# Antibody Fv variants against an ArsR family regulator

The starting design was an antibody Fv modelled against a largely helical surface of an ArsR family transcriptional regulator from Sphingomonadales.

Target sequence: MDQDKAVAALAALAQETRLSVFRLLIKVGPDGMIAGAVADAMDVPPSTMSHHLAKLELAGLVTSWRTSRQIHYAADYAGMQALLTFLMADCCQGDPRACADLLSTIACDAVGEDEGACARSGAK

Starting design: VH: EVQLVQSGAEVKKPGSSVKVSCKASGYTGKGYTISWVRQAPGQGLEWMGEIIPAAGKPYYAQKFQGRVTITADESTSTAYMELSSLRSEDTAVYYCARSRDILDDGLAYWGQGTLVTVSS VL: NFMLTQPHSVSESPGKTVTISCTRSSGSIGGESVQWYQQRPGSAPTTVIYRDDKRPSGVPDRFSGSIDSSSNSASLTISGLKTEDEADYYCQSAAILIPLLVFGGGTKLTVL

Folding the sequences together gives this model.
């Protein structure tokens, strides 16, 4: 991901409704939600929500697909990973321990307590 | 003001199932999560799982995966938790609890609790 | 996943101040919001602190919450203790990327 794409993604998230929609879709997972259900969950009119979802999709943060007469939206995990990788590119500053707690927290939450290093206490 | 009213106490035999209901009133359309939390006698609070009713997809704590089913019926504003293959250690008070809004991880509103006793 | 560790019990005299700790075993305590619940015997829990330091309407301002990143812990502080504050107290937090809520083991507060 280059800097122009990262700026566009951050700009798309720099709005309360779009940030909340993105977080909701991350929480829901890859099965996503139909556009009407997203609008209902955010208590936002459907036309307003369509505008926000379009901005998020243009920025590579959500994907959509159609089934019959319904449009589904889900978080674009590849887009999210690319943005996070860009932001953390120089994370360690030459010392891997500088960001070890952050990486440990993300990995443990994503894979559950039974897997690998996450089966242990991570307290200092 | 949101109120959560749960179904009444139940006495169950080992190996059976229980289904507890949780009816919400006072809600006006904002999205939220419903969690189920249990408390064995003299013990602490234990999260069992949640559902986002607008999305219709439940999520379960690993401990209960395969035994618990959480559902919601938006037309009646009612959520359900079913726990199968009951054992004596499943004797507990079962609470439903609701987030303030869809993205809060706190449980702002609590039902009165439903005592489920598992004995032979 | 992670654990939240609380002291089993604390006690203090009326009018004094008590602090209940909640230590997170892995990942940063500051990465996720922390809630505090009060539970009296035979009753459902009620929220006394949410999102680290916020009080719901009707909760007195003598209840306060704080985060200490250096000890990876949250704290509930109750000043001006009253006998009605005698209850069990639970902290709660969440996992970052999956729907998982975790409660602390609970702390019995006795007001002597």
């Amino acid at each position: 991901m280059d800097q122009d794409k990262a700026v566009a993604a951050l700009a798309a998230l720099a709005q309360e409704t779009r940030l909340s929609v993105f977080r909701l879709l991350i929480k829901v997972g890859p099965d996503g939600m139909i556009a009407g259900a997203v609008a209902d969950a955010m208590d936002v009119p459907p036309s307003t929500m369509s505008h926000h979802l379009a901005k998020l999709e243009l920025a590579g943060l959500v994907t959509s697909w159609r089934t019959s007469r319904q449009i589904h939206y889900a978080a674009d995990y590849a887009g999210m990973q690319a943005l996070l990788t860009f932001l953390m590119a120089d994370c360690c500053q030459g010392d891997p321990r500088a960001c070890a707690d952050l990486l440990s927290t993300i990995a443990c939450d994503a894979v559950g307590e039974d897997e690998g290093a996450c089966a242990r206490s991570g307290a200092k | 003001e949101v109120q959560l009213v749960q179904s009444g106490a139940e006495v169950k035999k080992p190996g059976s199932s229980v289904k507890v209901s949780c009816k919400a009133s006072g809600y006006t359309g904002k999205g939220y999560t419903i969690s189920w939390v249990r408390q064995a006698p003299g013990q602490g609070l234990e999260w069992m799982g949640e559902i986002i009713p607008a999305a219709g997809k439940p999520y379960y704590a690993q401990k209960f995966q395969g035994r618990v089913t959480i559902t919601a019926d938006e037309s009646t504003s009612t959520a359900y938790m079913e726990l199968s293959s009951l054992r004596s250690e499943d004797t507990a008070v079962y609470y439903c609890a609701r987030s303030r809004d869809i993205l809060d991880d706190g449980l702002a509103y609590w039902g009165q609790g439903t005592l489920v006793t598992v004995s032979s | 996943n992670f654990m939240l560790t609380q002291p089993h019990s604390v006690s203090e005299s009326p009018g004094k101040t008590v602090t209940i700790s909640c230590t997170r075993s892995s990942g940063s305590i500051g990465g996720e919001s922390v809630q505090w619940y009060q539970q009296r015997p035979g009753s459902a829990p009620t929220t006394v602190i949410y999102r680290d330091d916020k009080r719901p309407s009707g909760v007195p301002d003598r209840f306060s919450g704080s985060i200490d990143s250096s000890s990876n812990s949250a704290s509930l502080t109750i000043s001006g203790l009253k006998t009605e504050d005698e209850a069990d107290y639970y902290c709660q937090s969440a996992a970052i990327l999956i729907p998982l809520l975790v409660f602390g083991g609970g702390t019995k507060l006795t007001v002597l």

Binder residues are labelled VH or VL, and numbering is sequential along each chain. All structures and changes in binding described here were computed, not measured.

In CDR-H3, VH Ile102 rested against target Leu24, and VH Leu103 against target Ser20 and Arg23. CDR-H2 surrounded target Lys27: VH Glu50 paired with its charge, VH Ile52 lay against it, and VH Tyr59 hydrogen-bonded to its backbone. CDR-L3 met a second stretch of the target at Ile106 and Asp109. This design served as the first lead.

## 1. VH Lys57→Arg + VH Leu103→Asp

VH Lys57 formed a salt bridge with target Asp31, while VH Leu103 touched target Ser20 and Arg23. The net prediction for this pair was poorer binding, and the starting design was kept. The variant could not be placed reliably on the target. Putting a carboxylate at a packing position may have been costly, but the two mutations were not separated here.

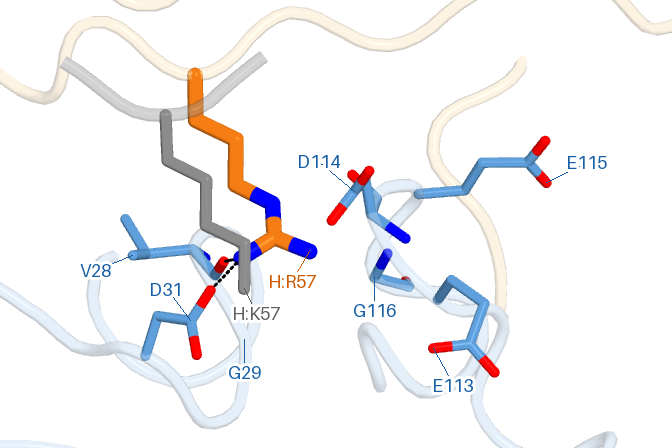
VH Lys57→Arg (old side chain gray, new orange), with target residues including Val28, Asp31 and Glu113 in blue. The close-ups each come from a single predicted structure, whose polar contacts are dashed; the text counts only contacts that most of the models share.

## 2. VH Ala54→Val

VH Ala54, in CDR-H2, touched target Ala41. When valine was introduced, the model showed tighter binding, and this variant became the current lead. Valine reached both Ala37 and Ala41, one turn apart on a target helix, and probably covered this small nonpolar patch more fully. VH Lys30 also gained a salt bridge with target Asp40, while VH Gly31 lost a backbone hydrogen bond to target Ala41.

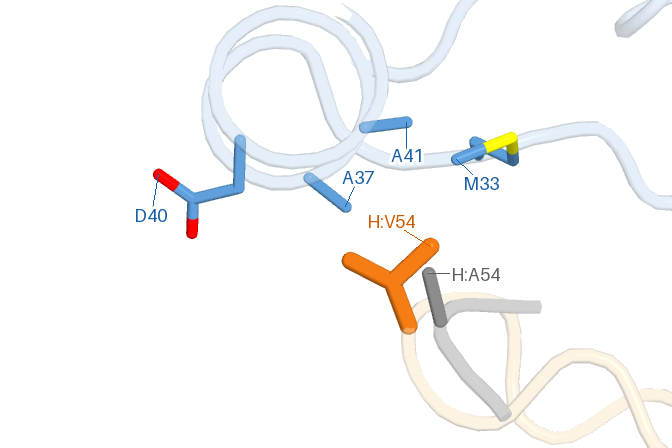
VH Ala54→Val beside target Met33, Ala37, Asp40 and Ala41.

## 3. VH Leu103→Thr

VH Leu103 now lay across target Ser20, Arg23 and Leu24. Relative to the current lead, the threonine variant was predicted to bind worse, and it was dropped. Threonine reached only target Ser20, suggesting that it was too short and polar to cover this helical face.

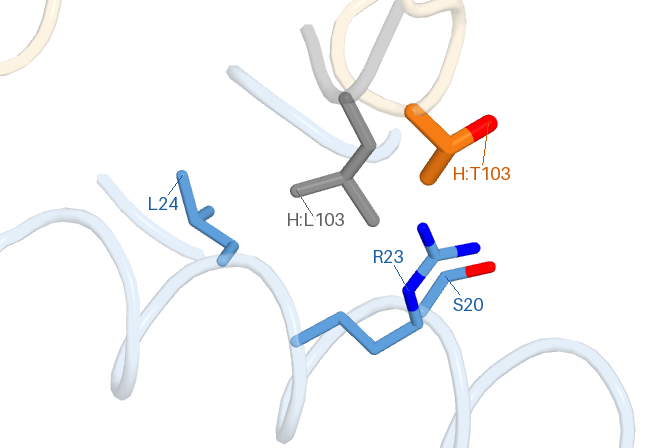
VH Leu103→Thr with target Ser20, Arg23 and Leu24.

## 4. VL Pro99→Val

VL Pro99, in CDR-L3, made no consistent contact with the target. The computed result was improved binding, so the valine was carried forward. It settled against target Lys27, as did VH Tyr59, and VH Ile102 reached target Ala41. Valine probably helped enclose the lysine's hydrocarbon stem, although removing proline may also have relaxed the loop.

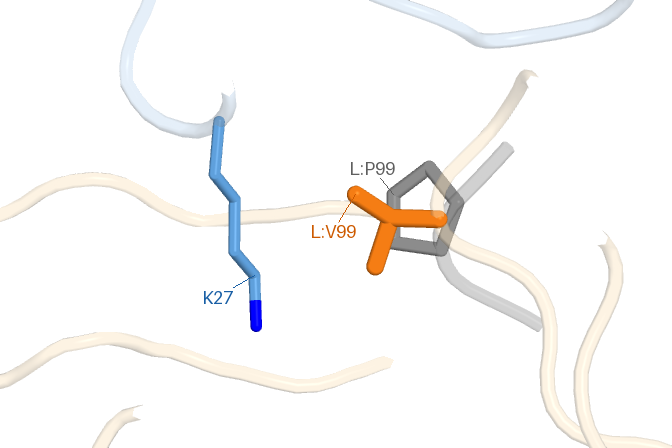
VL Pro99→Val with target Lys27.

## 5. VH Thr33→Asn

VH Thr33, in CDR-H1, only grazed target Lys27. With asparagine in its place, predicted binding held steady, and threonine was retained. The new contact was equally marginal, so neither polar side chain seemed to contribute much.

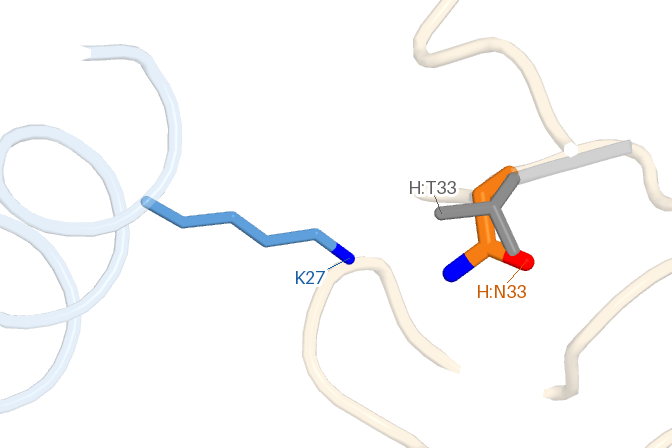
VH Thr33→Asn near target Lys27.

## 6. VH Lys30→Leu + VL Ile96→Lys

VH Lys30, in CDR-H1, formed a salt bridge with target Asp40, and VL Ile96, in CDR-L3, made a backbone hydrogen bond to target Asp109. Against the current lead, the variant was expected to bind far worse and was rejected. Leucine still touched target Asp40 but could not pair with its charge. VL Lys96 lost the hydrogen bond and sat near the positively charged target Arg23. Lost attraction and added repulsion may both have contributed.

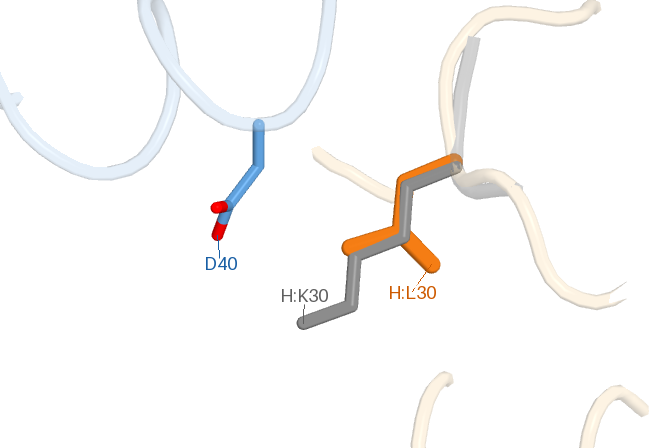
VH Lys30→Leu beside target Asp40.

## 7. VH Leu103→Ile

VH Leu103, spanning target Ser20, Arg23 and Leu24, was exchanged for its isomer. The prediction came out as poorer binding, and leucine stayed. Isoleucine touched the same residues, so the contacts did not explain the loss. Like threonine, it branches next to the backbone, which may have suited this site less well.

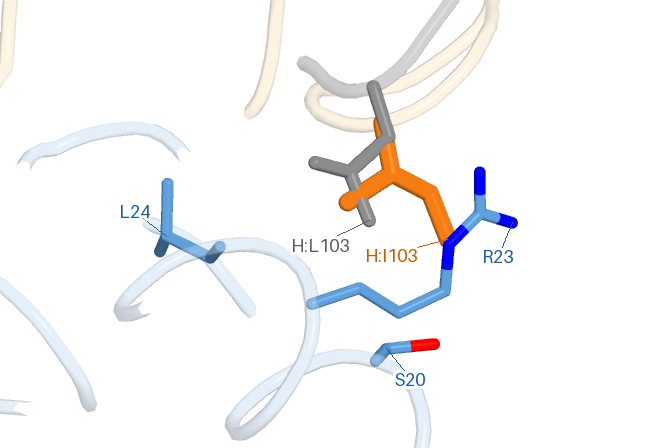
VH Leu103→Ile with target Ser20, Arg23 and Leu24.

## 8. VH Leu103→Pro + VL Ala95→Val

VH Leu103 covered the same helical face, while VL Ala95, in CDR-L3, brushed target Asp109. Introducing both mutations gave far looser modelled binding, and neither was kept. No dependable binding geometry emerged. Proline could have distorted CDR-H3 as well as removing leucine's packing, but a cost from the valine could not be excluded.

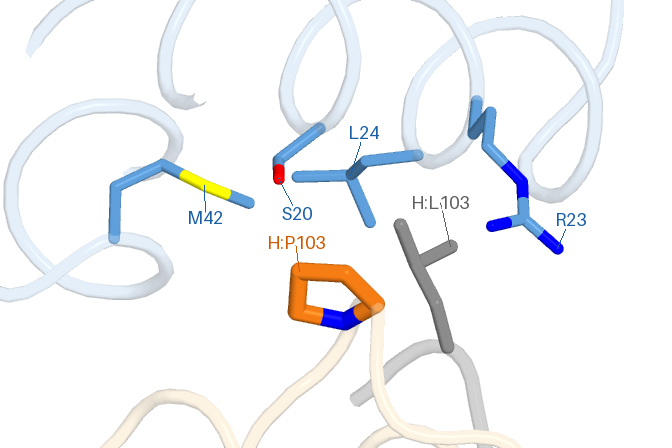
VH Leu103→Pro with target Ser20, Arg23, Leu24 and Met42.

## 9. VH Val54→Ile

VH Val54 bridged target Ala37 and Ala41. Compared with the current lead, the isoleucine variant was predicted to bind about equally, so valine remained. Isoleucine touched only target Ala37, and VH Ile102 also lost contact with target Ala41. The extra carbon apparently offered no advantage.

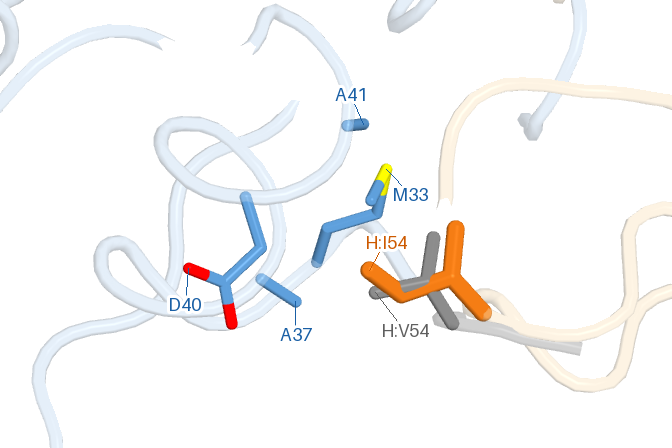
VH Val54→Ile beside target Met33, Ala37, Asp40 and Ala41.

## 10. VH Pro58→Thr + VL Glu32→Arg

Neither VH Pro58, in CDR-H2, nor VL Glu32, in CDR-L1, had a lasting target contact. The computed outcome was improved binding, and both mutations entered the current lead. The Fv shifted on the target, with VH Thr58 still making no regular contact and VL Arg32 lying near target Arg23. Like charges normally repel, so these contacts did not account for the gain. Altered loop shape or orientation may have helped, but neither mutation could be credited alone.

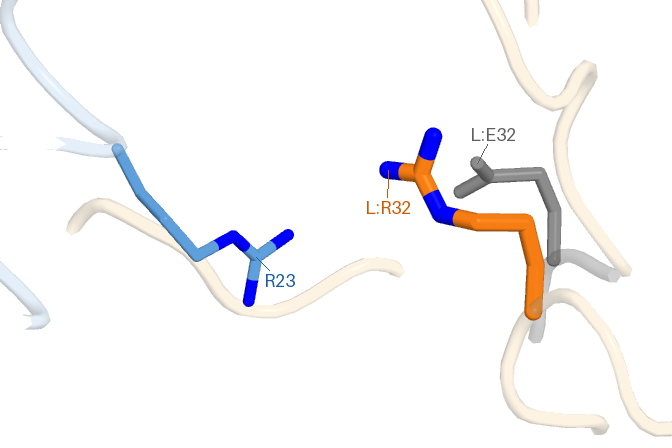
VL Glu32→Arg near target Arg23.

## 11. VH Gly31→Met

VH Gly31, in CDR-H1, lightly touched target Asp40 and Ala41. Once methionine was introduced, predicted binding loosened, so glycine was kept. Methionine found no stable partner, and the Fv moved: VH Lys30 gained a salt bridge with target Asp43, while VH Ile102 left target Leu24. The loop may have needed glycine's small size or backbone freedom.

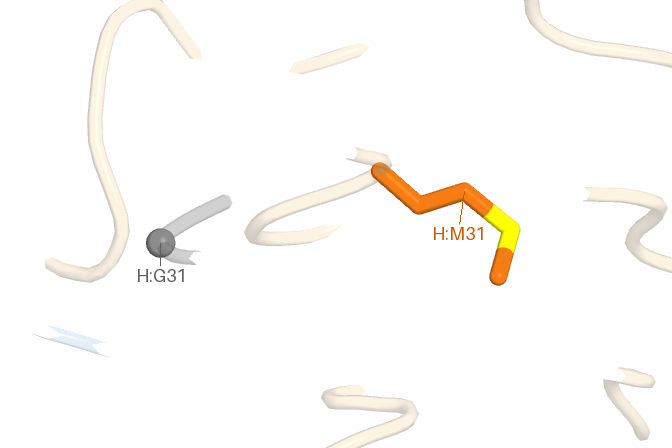
VH Gly31→Met, with the previous binder superimposed on the new pose and no target residue near enough to draw.

## 12. VH Lys57→Arg

VH Lys57 now hydrogen-bonded to the backbone of target Val28. Relative to the current lead, arginine was expected to bind about the same and was not adopted. It kept that bond, leaned against target Val28 and added a bond to the backbone of target Gly32, without evident benefit. This tolerance pointed to VH Asp103 as the likelier problem in variant 1, although the background differed.

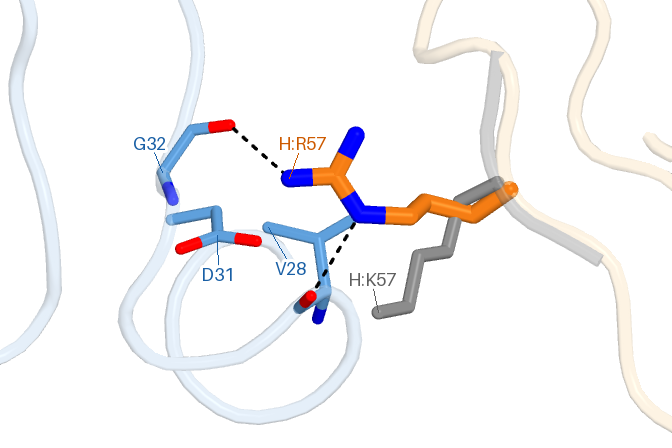
VH Lys57→Arg with target Val28, Asp31 and Gly32.

## 13. VH Val54→Ile + VL Val99→Pro

VH Val54 contacted target Ala37 and Ala41, and VL Val99 contacted target Lys27. The overall prediction was poorer binding, and the pair was discarded. The Fv shifted, isoleucine touched only target Ala37, and neither VL Pro99 nor VH Tyr59 packed against target Lys27. Given variants 4 and 9, proline was the likelier cause.

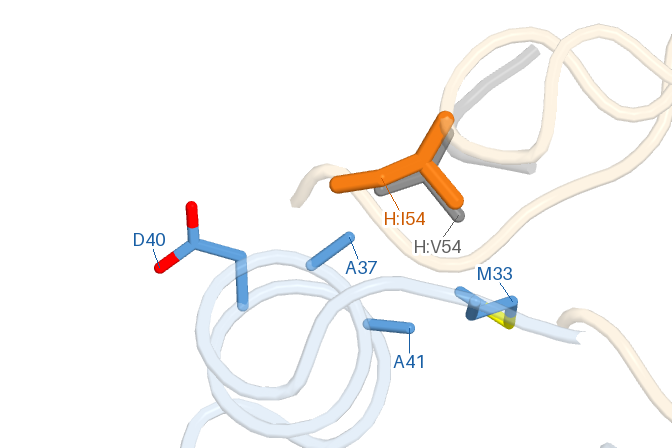
VH Val54→Ile in the double variant, with target Met33, Ala37, Asp40 and Ala41.

## 14. VH Val54→Ile

VH Val54, still against target Ala37 and Ala41, was next mutated alone. With isoleucine introduced, modelled binding was essentially unchanged, and valine stayed. Contact with target Ala41 was again lost, while VH Lys57 regained its salt bridge with target Asp31. This result strengthened the case against VL Pro99 in variant 13.

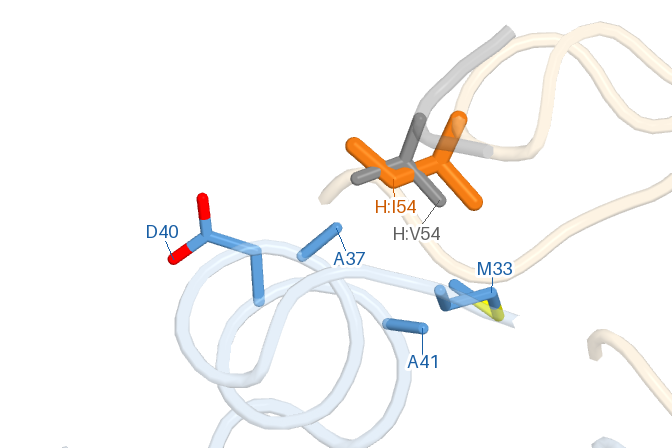
VH Val54→Ile alone, with target Met33, Ala37, Asp40 and Ala41.

## 15. VL Ser26→Thr + VL Leu97→Met

VL Ser26, in CDR-L1, had no persistent contact, whereas VL Leu97, in CDR-L3, rested on target Ile106. Beside the current lead, the variant was predicted to bind similarly and was set aside. Threonine remained unengaged. Methionine kept target Ile106 and added packing and a backbone hydrogen bond at target Asp109. The cost of ordering its flexible side chain may have offset those additions.

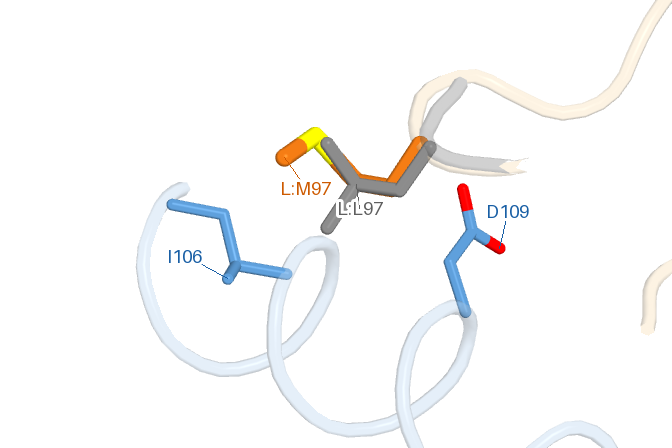
VL Leu97→Met with target Ile106 and Asp109.

## 16. VH Ile52→Thr + VH Ile102→Leu

VH Ile52 lay against target Lys27, and VH Ile102 against target Leu24 and Ala41. The computed result was much poorer binding, and the current lead stood. Threonine scarcely reached target Lys27. VH Leu102 kept its predecessor's partners, but the Fv shifted and VH Leu103 lost target Leu24. Weaker packing around the lysine and a reshaped CDR-H3 were both plausible causes.

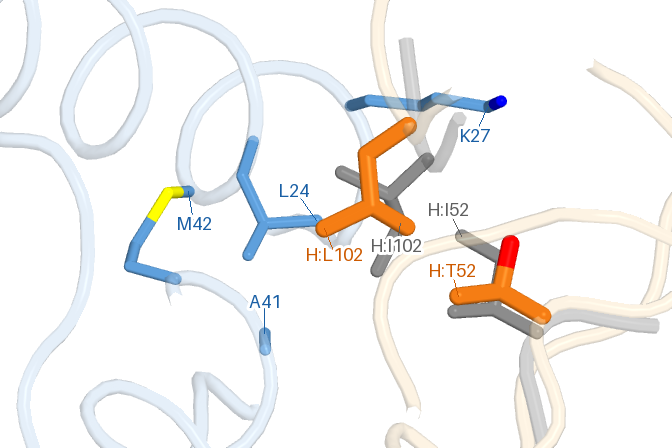
VH Ile52→Thr + VH Ile102→Leu with target Leu24, Lys27, Ala41 and Met42.

## The resulting design and the target's preferences

The best design was variant 10, which differed from the start by VH Ala54→Val + VH Pro58→Thr + VL Glu32→Arg + VL Pro99→Val. It was predicted to bind far better than the starting design, with a confidently modelled interface.

Final design: VH: EVQLVQSGAEVKKPGSSVKVSCKASGYTGKGYTISWVRQAPGQGLEWMGEIIPVAGKTYYAQKFQGRVTITADESTSTAYMELSSLRSEDTAVYYCARSRDILDDGLAYWGQGTLVTVSS VL: NFMLTQPHSVSESPGKTVTISCTRSSGSIGGRSVQWYQQRPGSAPTTVIYRDDKRPSGVPDRFSGSIDSSSNSASLTISGLKTEDEADYYCQSAAILIVLLVFGGGTKLTVL

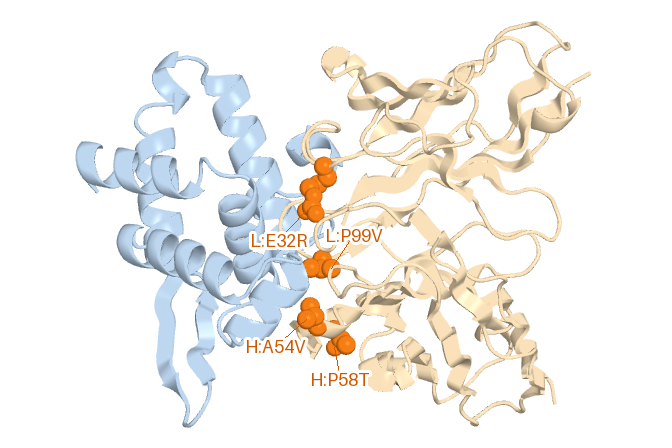
The final complex, with the target pale blue, the binder pale orange and side chains differing from the start as orange spheres.

The predictions favored enclosing target Lys27, with an acid at VH 50 for its charge and nonpolar or aromatic packing from VH Ile52, VH Tyr59 and VL Val99. On the same target helix, Ser20, Arg23 and Leu24 were best served by leucine at VH 103, with VH Ile102 alongside. Target Ala37 and Ala41 suited a branched hydrophobic residue at VH 54, where valine surpassed alanine and isoleucine added nothing.

Around this core, the favored design paired VH Lys30 with target Asp40, accepted lysine or arginine at VH 57, and placed hydrophobic VL residues 96 and 97 against target Thr105 and Ile106. VH Thr58 and VL Arg32 were supported only as a pair.

The predictions argued against replacing VH Leu103, even with its isomer, against a bulky methionine at VH 31, and against proline at VL 99. With less certainty, because the mutations came in pairs, they also disfavored removing the charge at VH 30, adding a positive one at VL 96, and altering the isoleucines at VH 52 and VH 102.